Recognition of a bacterial DUF433 protein by an antibody Fv

A tyrosine, set between a cysteine and a proline in a short loop, marked this site on a bacterial DUF433 domain-containing protein. Beside it lay helices rich in acidic residues. Every structure and binding effect described here was a computational prediction, not a measurement.

The target sequence was: MPIMATATLDWSDCPLVEVIPGKVSGAPLLKNTRLPVEAITGNYDAFREEGLSPDEAIAETLDCYPEAGLDAIKAILSYRAAHQFQAQL

The starting Fv was: VH: QVQLVQSGAEVKKPGASVKVSCKASGYTLDYYHMHWVRQAPGQGLEWMGTINPDSGYTNYAQKFQGRVSMTRDTSTSTVYMELSSLRYEDTAVYYCAREADFSGSRFGYLRGFALAYWGQGTLVTVSS VL: QSVLTQPASVSGSPGQSITISCTGTSSYLAKRKYVSWYQQHPGKAPKLMIYEVSKRPSGVSSRFSGSKSGNTASLTISGLQAEDEADYYCFSKVGDGVLVFGGGTKLTVL

Backbone model:
């Protein structure tokens, strides 16, 4: 399967995410926070590469950033999974 | 280049509180978790807790829950640890230590739980 | 005390190799990669020598290596030198929001 070298995932339809010019260099953030979405996705992906199951990786990601909350972590990951063909990569 | 400079030594009486500061330079405070670690004379290292300076979220070792408060002021690039209801056994050197992110990410997003940079330590003596 | 057990002391002669162990009290250490090692000379702050079980930060001599087998992480110092005489601590995440240091090992170079 070819790897898509396209633009960053479009978060504009994710209700939990905001982009604010000048805030954390314009990175997509968990709404009403300074926490970049890639803090969630990056740690989750690293745990998956270690061989953790999806549930284990979610639990460990929550332990890395407990302020995000379990529901937000799951929602961010679900949104990415649902939109990976649009602009994943 | 990364430096953590802590406040000076303190002498306190039992029952008092102490607040130790840790001023960071050479990087943006917000981007990396900061830990506090203490060492009583002749003893080993003891982890006290962690703060995410960006969110202010804290995680304390159970032993210190209820007596420790970790805060930050990102405008002055400073983290604080306050320990209350001091006892003689709280006599120790207190260190701040910054967590590393070895992934090369710009904002330190990956948690590696390794303490790469340390302050010089602050001696807190509790005596009557 | 600590959920990470280290021998209180080890010793070796210049040029020899020595190993310092760090054993968890549960299987958590076996399942995770978040083990780091710190060297502390008297009166000084600790220095990170090994992270993620076996990785060396820039500037740390290749004489220092780390490994893990089951519940036991190990720090190995080859080609022992007088300057290696110090206290050594392992540090690990061992549960949800739980991080601990091992009890520490005094290395004497004879």
């Amino acid at each position: 399967m070819p790897i898509m070298a396209t633009a960053t995932l479009d978060w504009s339809d994710c209700p939990l995410v905001e982009v604010i010019p000048g805030k954390v260099s314009g990175a997509p953030l968990l709404k009403n926070t300074r926490l970049p979405v890639e803090a969630i996705t990056g740690n989750y992906d690293a745990f998956r590469e270690e061989g953790l199951s999806p549930d284990e990786a979610i639990a460990e990601t929550l332990d890395c950033y407990p302020e995000a909350g379990l529901d937000a972590i799951k929602a961010i990951l679900s949104y990415r999974a649902a939109h990976q063909f649009q602009a994943q990569l | 280049q990364v430096q953590l400079v802590q406040s000076g030594a303190e002498v306190k009486k039992p029952g008092a509180s102490v607040k130790v500061s840790c001023k960071a330079s050479g990087y943006t405070l917000d981007y990396y978790h900061m830990h506090w670690v203490r060492q009583a004379p002749g003893q080993g290292l003891e982890w006290m807790g962690t703060i995410n300076p960006d969110s202010g979220y804290t995680n304390y070792a159970q032993k210190f829950q209820g007596r420790v408060s970790m805060t930050r002021d990102t405008s002055t690039s400073t983290v604080y640890m306050e320990l209350s209801s001091l006892r003689y056994e709280d006599t120790a050197v207190y260190y701040c230590a910054r967590e590393a992110d070895f992934s090369g990410s710009r904002f330190g997003y990956l948690r590696g739980f390794a303490l790469a940079y340390w302050g010089q330590g602050t001696l807190v003596t509790v005596s009557s | 005390q600590s959920v990470l057990t280290q021998p209180a002391s080890v010793s070796g002669s210049p040029g020899q190799s020595i190993t310092i162990s760090c054993t968890g009290t549960s299987s958590y250490l076996a399942k995770r990669k978040y083990v780091s090692w710190y060297q502390q000379h008297p009166g000084k702050a600790p220095k990170l020598m090994i992270y993620e079980v076996s990785k060396r930060p820039s500037g740390v001599s290749s004489r220092f290596s780390g490994s893990k087998s089951g519940n036991t992480a190990s720090l190995t110092i080859s080609g022992l030198q007088a300057e290696d005489e110090a206290d050594y601590y392992c540090f690990s995440k061992v549960g949800d929001g739980v991080l601990v240091f091992g009890g520490g090992t005094k290395l004497t170079v004879l």

HC and LC denote the antibody's heavy and light chains, each numbered sequentially, and residues without a prefix belong to the target. At the start, HC H33 and the CDR-H3 residues HC Y109 and HC R111 met the tyrosine, Y65. CDR-H2 reached R34 and E67, while the light chain faced F47, E50, E60 and D63. Each variant was made from the running best, initially this design, and compared with it.

For HC D30Q + HC S55N + HC Y109P, predicted binding moved sharply downward. No reliable pose emerged. HC D30 had formed a salt bridge with R34, HC S55 had hydrogen-bonded to E67, and HC Y109 had covered P36, E38 and A39 while bonding through its backbone to N43 and Y65. Proline lacks both the aromatic ring and the backbone NH, but its share of the loss was unknown.

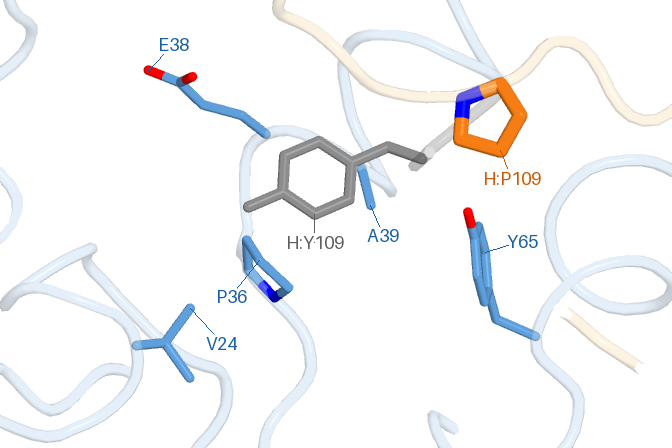
HC Y109P is shown near P36, E38, A39 and Y65, with the old side chain gray, the new one orange and target residues blue. These views use one predicted model apiece and draw its polar contacts as dashes; a bond that most other predictions lack is treated as absent in the text.

Between the running best and the HC F107Y variant, the prediction found little to choose. Either ring rested against V24, and the added hydroxyl found no partner on the target. Phenylalanine was kept.

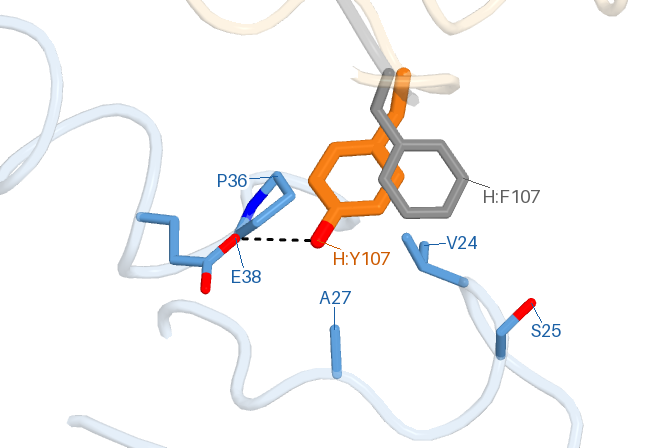
HC F107Y is shown with V24, S25 and A27.

LC D96T was predicted to bind better. The CDR-L3 aspartate had sat close to the like charges of E60 and D63. Threonine still touched D63 but carried no charge, which probably relieved the repulsion. This variant became the running best.

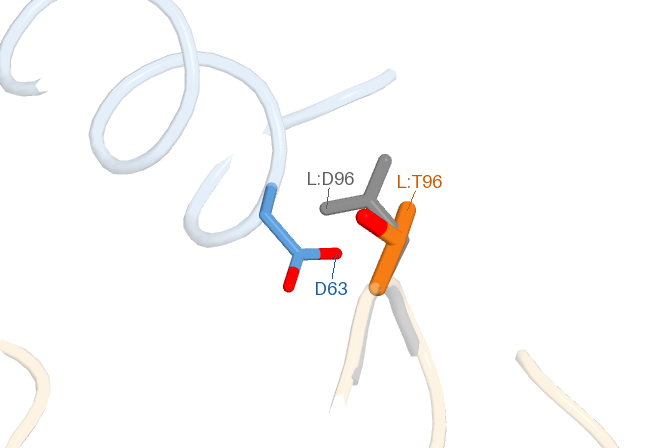
LC D96T is shown beside D63.

With HC Y32F + HC D54N + HC F113W + LC G97K, predicted binding moved upward. HC N54 exchanged a salt bridge with R34 for a hydrogen bond to its backbone, HC W113 stayed against C64, and HC position 32 remained out of contact. LC K97 kept the backbone bond to D63 and brought positive charge to an acidic surface. Nearby, LC R32 gained contact with E50 as LC K33 lost its salt bridge there. No mutation could be credited alone, and all were carried forward.

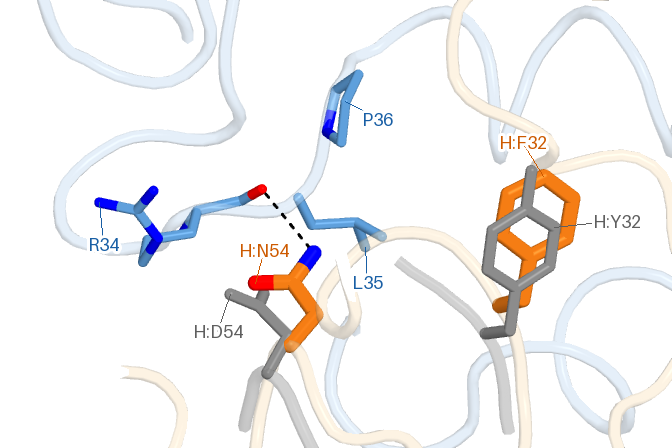
HC D54N and HC Y32F are shown with R34, L35 and P36.

Set beside the HC L110E + HC R111W + LC Y34D variant, the running best was by far the better predicted binder. The variant could not be placed with confidence. HC L110 had lain against G42 and N43, HC R111 had hydrogen-bonded to N43 and the C64 backbone, and LC Y34 had touched F47. Removing a positive charge and adding negative ones plausibly suited this acidic site poorly.

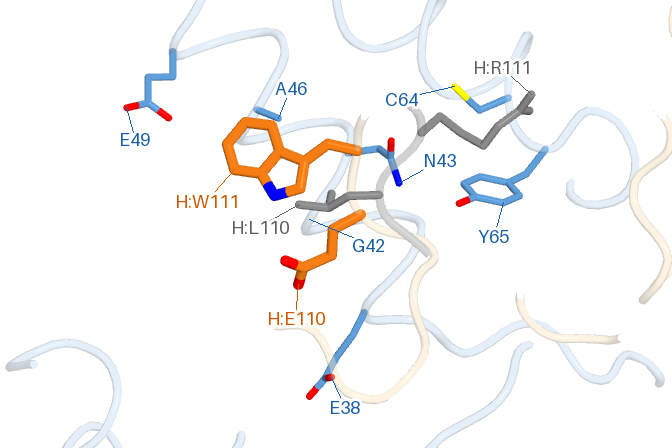
HC L110E and HC R111W are shown with G42, N43, C64 and Y65.

HC L110P + HC W113F + LC L29F was predicted to bind far worse. Proline lay against C64 and Y65, away from the leucine's place at G42 and N43. HC F113 had no lasting contact, and HC Y109 left P36, suggesting that CDR-H3 had been reseated. LC position 29 was out of contact before and after.

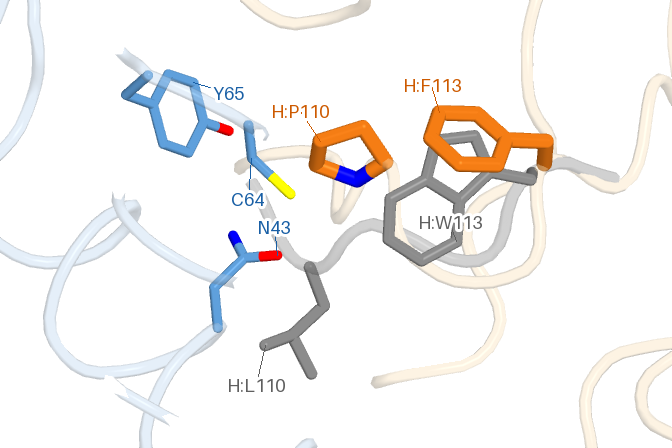
HC L110P and HC W113F are shown with N43, C64 and Y65, the old binder overlaid on the new pose.

For HC Y57E + HC L110R + LC G95H + LC T96R, computed binding fell steeply. HC E57 lost the tyrosine's contact with P66 and put an acid beside E67. HC R110 moved from G42 and N43 to A46, and LC H95 lacked the glycine's faint contact with D63. LC R96 did form a salt bridge with D63, but LC K97 lost its backbone bond to that residue.

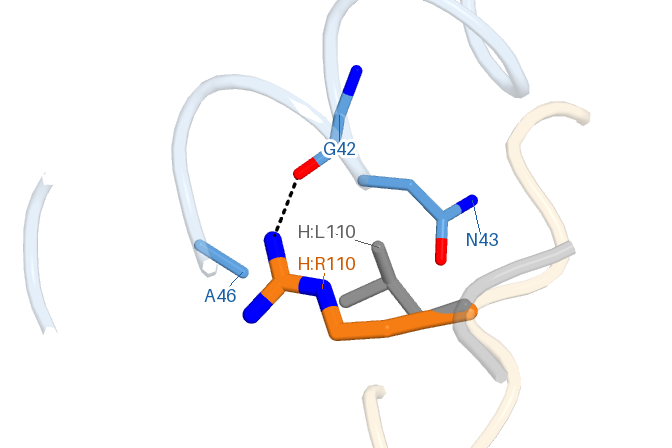
HC L110R is shown with G42, N43 and A46.

Of the running best and the HC S55N + HC F107E + LC K33R variant, the prediction strongly preferred the running best. HC F107 had by now spread across V24, S25 and A27, and glutamate, a poor match for that largely nonpolar patch, lost touch with the target. HC N55 no longer hydrogen-bonded to E67, and LC R33 lost the backbone bond to E50.

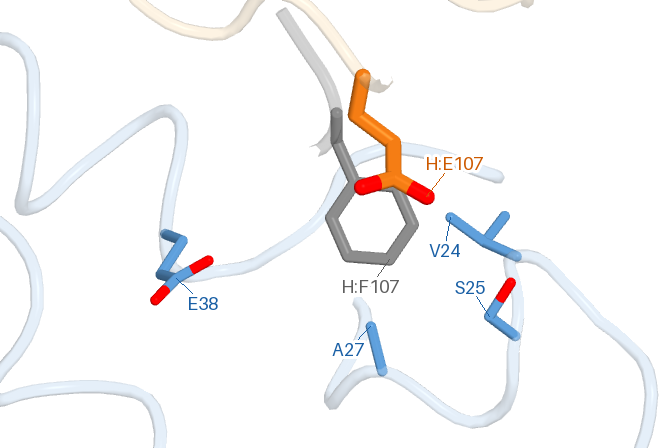
HC F107E is shown with V24, S25, A27 and E38.

HC N52D + HC F107L + HC Y109S + HC L110W was judged a far worse binder in the model. HC D52 replaced a hydrogen bond to E67 with a like charge. HC S109 kept the backbone bonds but lost the ring's contacts with P36, A39 and Y65. HC L107 and HC W110 only grazed the target, so much of the nonpolar contact of CDR-H3 was gone.

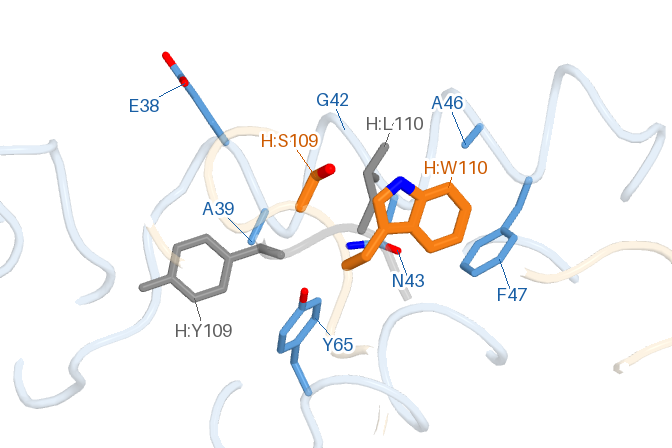
HC Y109S and HC L110W are shown with A39, G42, N43, A46 and Y65.

With HC H33N + HC N54R + LC R32I + LC Y34T, predicted binding dropped a long way. LC I32 kept contact with L52 but could not reproduce the arginine's salt bridges to E50 and E60. The smaller LC T34 and HC N33 no longer reached F47 and Y65, respectively. HC R54 gained a salt bridge with E67 but gave up the bond to the R34 backbone.

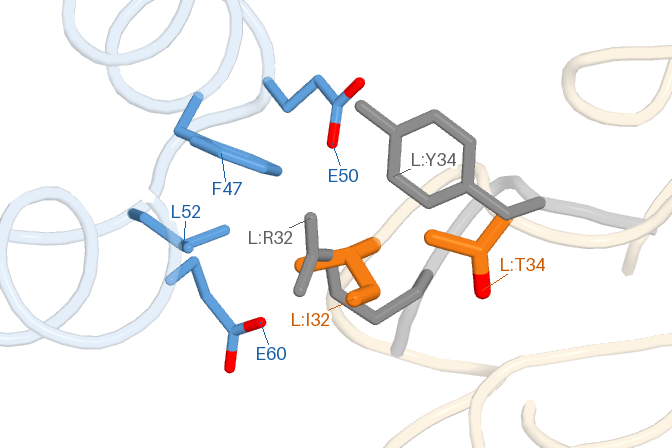
LC R32I and LC Y34T are shown with F47, E50, L52 and E60.

Between the running best and the HC N52R variant, the better predicted binder was the running best. Arginine turned a hydrogen bond with E67 into a salt bridge and leaned on Y65, yet HC Y109 lost P36. The longer side chain may have disturbed the neighbouring CDR-H3 by more than the charge pair repaid.

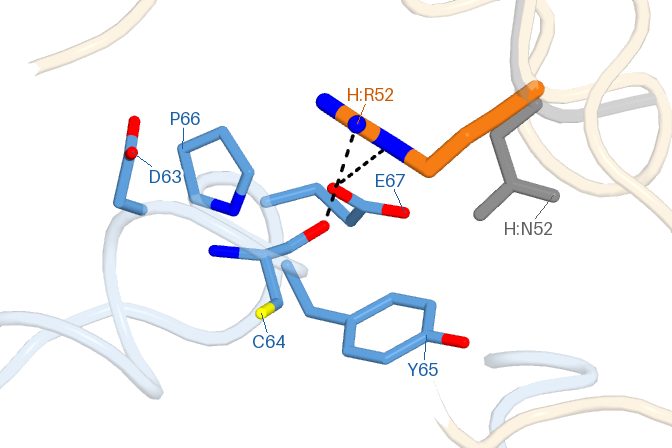
HC N52R is shown with Y65, P66 and E67.

HC F107W was predicted to bind far worse. Tryptophan kept V24 and A27, left S25, reached P36 and E38, and made a backbone hydrogen bond to Y65. However, HC Y109 again lost P36. Since tyrosine had been tolerated here, the bulkier indole had probably intruded on its neighbour's space.

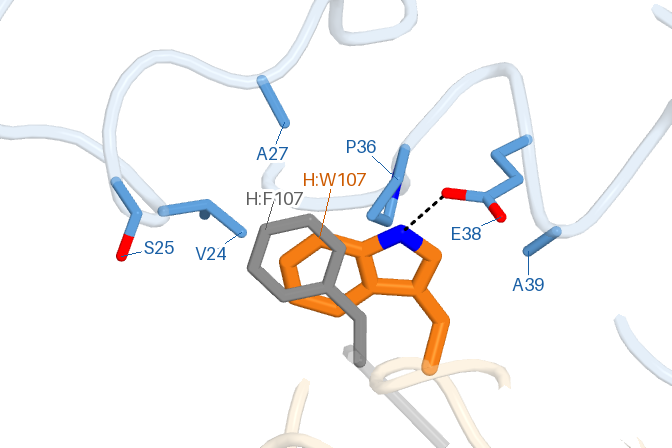
HC F107W is shown with V24, A27, P36 and E38.

For HC L110P alone, predicted binding moved sharply downward. The residue again shifted from G42 and N43 to C64 and Y65, and HC Y109 lost both P36 and its backbone bond to N43. Proline restricts the backbone, and with these neighbours it appeared to pull the loop out of register.

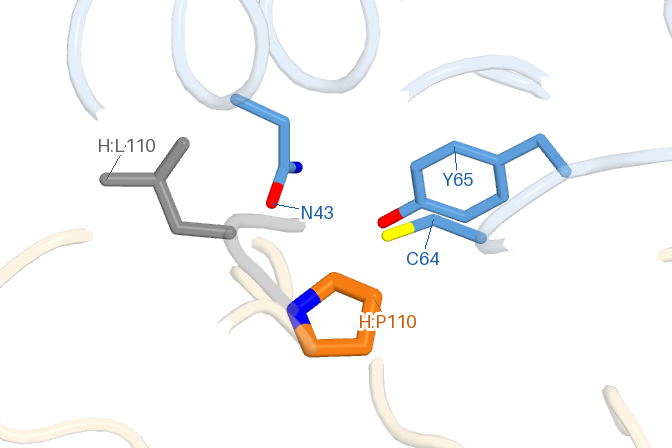
HC L110P is shown with N43, C64 and Y65, the old binder overlaid on the new pose.

Of the running best and the HC Y57L + HC L110W + LC Y34G variant, the variant was the weaker predicted binder. HC L57 kept E67 but lost P66, and LC G34 had no side chain to offer F47. HC W110 settled on A46, perhaps too large for the place at G42 and N43. HC S55 also lost its hydrogen bond to E67.

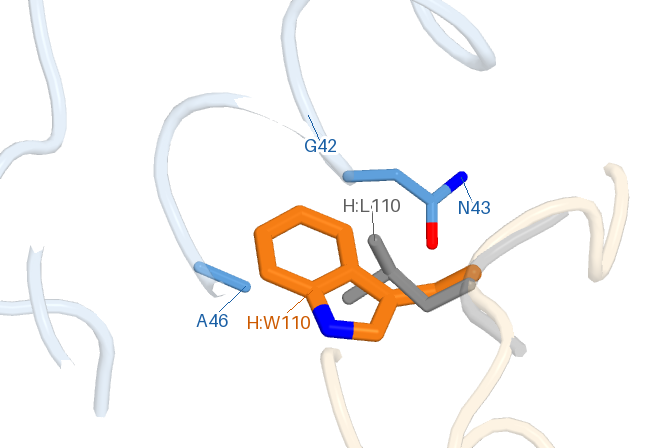
HC L110W is shown with G42, N43 and A46.

HC N52R + HC N54F + HC F107L + LC R32G came out far worse in the prediction. Glycine removed every contact of LC R32, including the salt bridges to E50 and E60. HC F54 touched R34 without bonding to its backbone, and HC L107 retained only V24. HC R52 paired with E67, as it had when it was unfavourable alone.

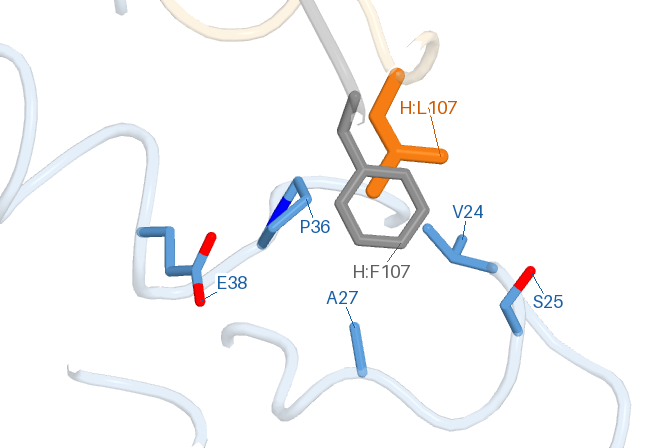
HC F107L is shown with V24, S25 and A27.

With HC N54E + HC S55A + HC L110P + LC Y34G, modelled binding declined steeply. HC E54 bonded to the backbone of R34 and L35 but brought a like charge near E67, to which HC A55 could not hydrogen-bond. HC P110 slid from G42 toward C64 while still touching N43, and LC G34 lost F47.

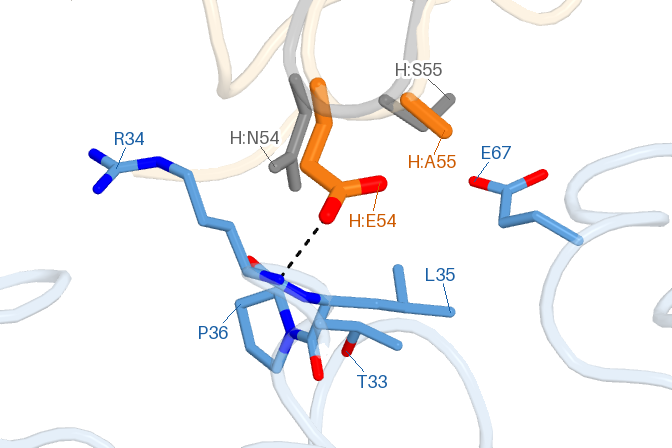
HC N54E and HC S55A are shown with R34, L35 and E67.

Between the running best and the HC G112R variant, neither was clearly the better predicted binder. Like glycine, arginine made no lasting contact with the target. Small gains, such as a hydrogen bond from LC Y34 to E50, came with losses at HC F107 and LC R32. The mutation was not kept at this stage.

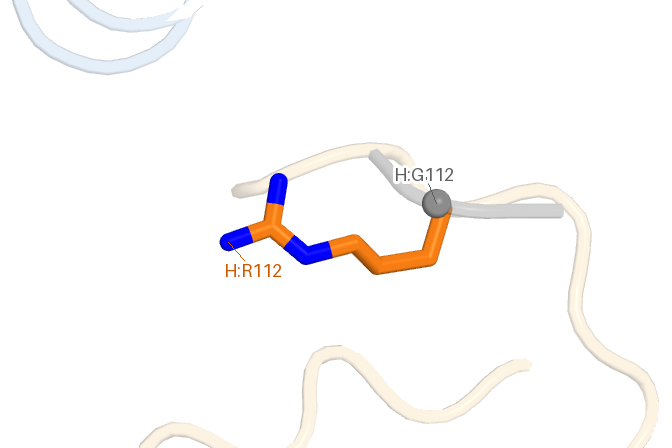
HC G112R is shown, with no target residue close enough to be drawn.

HC L110P + HC G112R + HC W113F was predicted to bind better, and it became the running best. This time proline stayed against G42 and N43, and HC F113 touched both F47 and C64. LC K33 gained a salt bridge with E49, although HC H33 left Y65 and HC N52 and HC S55 lost their hydrogen bonds to E67. HC R112 still made no steady contact. Replacing the flexible glycine may have helped the loop accommodate proline, but the contacts did not establish this, and the gain belonged to the combination.

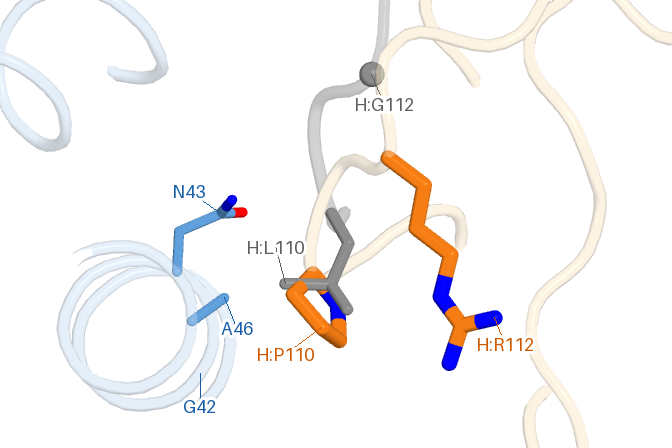
HC L110P and HC G112R are shown with G42, N43 and A46.

This last variant was the best overall and was predicted to bind far better than the start, with a confidently modelled interface. It carried HC Y32F + HC D54N + HC L110P + HC G112R + LC D96T + LC G97K, and HC position 113 had returned to phenylalanine.

Its sequence was: VH: QVQLVQSGAEVKKPGASVKVSCKASGYTLDYFHMHWVRQAPGQGLEWMGTINPNSGYTNYAQKFQGRVSMTRDTSTSTVYMELSSLRYEDTAVYYCAREADFSGSRFGYPRRFALAYWGQGTLVTVSS VL: QSVLTQPASVSGSPGQSITISCTGTSSYLAKRKYVSWYQQHPGKAPKLMIYEVSKRPSGVSSRFSGSKSGNTASLTISGLQAEDEADYYCFSKVGTKVLVFGGGTKLTVL

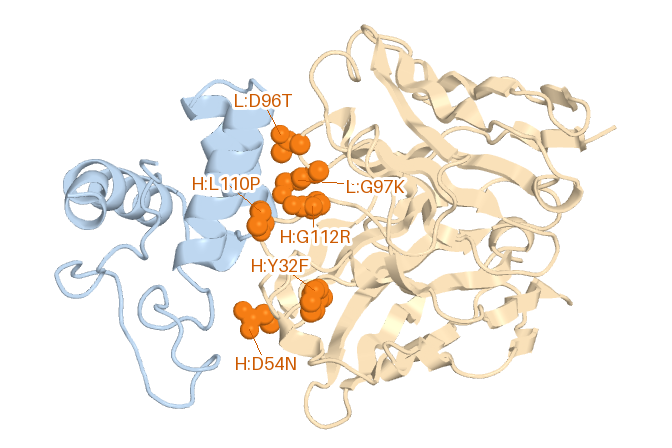
The whole final complex is shown with the target pale blue, the binder pale orange and side chains that differ from the start as orange spheres.

The predictions favoured a closely fitted CDR-H3 at the centre of this site. It presented phenylalanine or tyrosine at HC 107 against V24, tyrosine at HC 109 across P36, E38 and A39, arginine at HC 111 against C64 and Y65, and an aromatic ring at HC 113. At HC 110, G42 and N43 suited leucine, or proline when accompanied by HC R112 and HC F113. At the edges, the favoured designs held R34 with HC D30 and HC N54, P66 with HC Y57, and F47 with LC Y34, although these positions were changed only in groups.

Opposite E49, E50, E60 and D63, the predictions favoured basic side chains at LC 32, 33, 93 and 97, with neutral threonine at LC 96. They disfavoured acids facing the target's acids, tryptophan at HC 107 and proline introduced alone at HC 110. Arginine at HC 52 was also disfavoured despite its new salt bridge, which suggested that an added contact was worth little if it unsettled CDR-H3.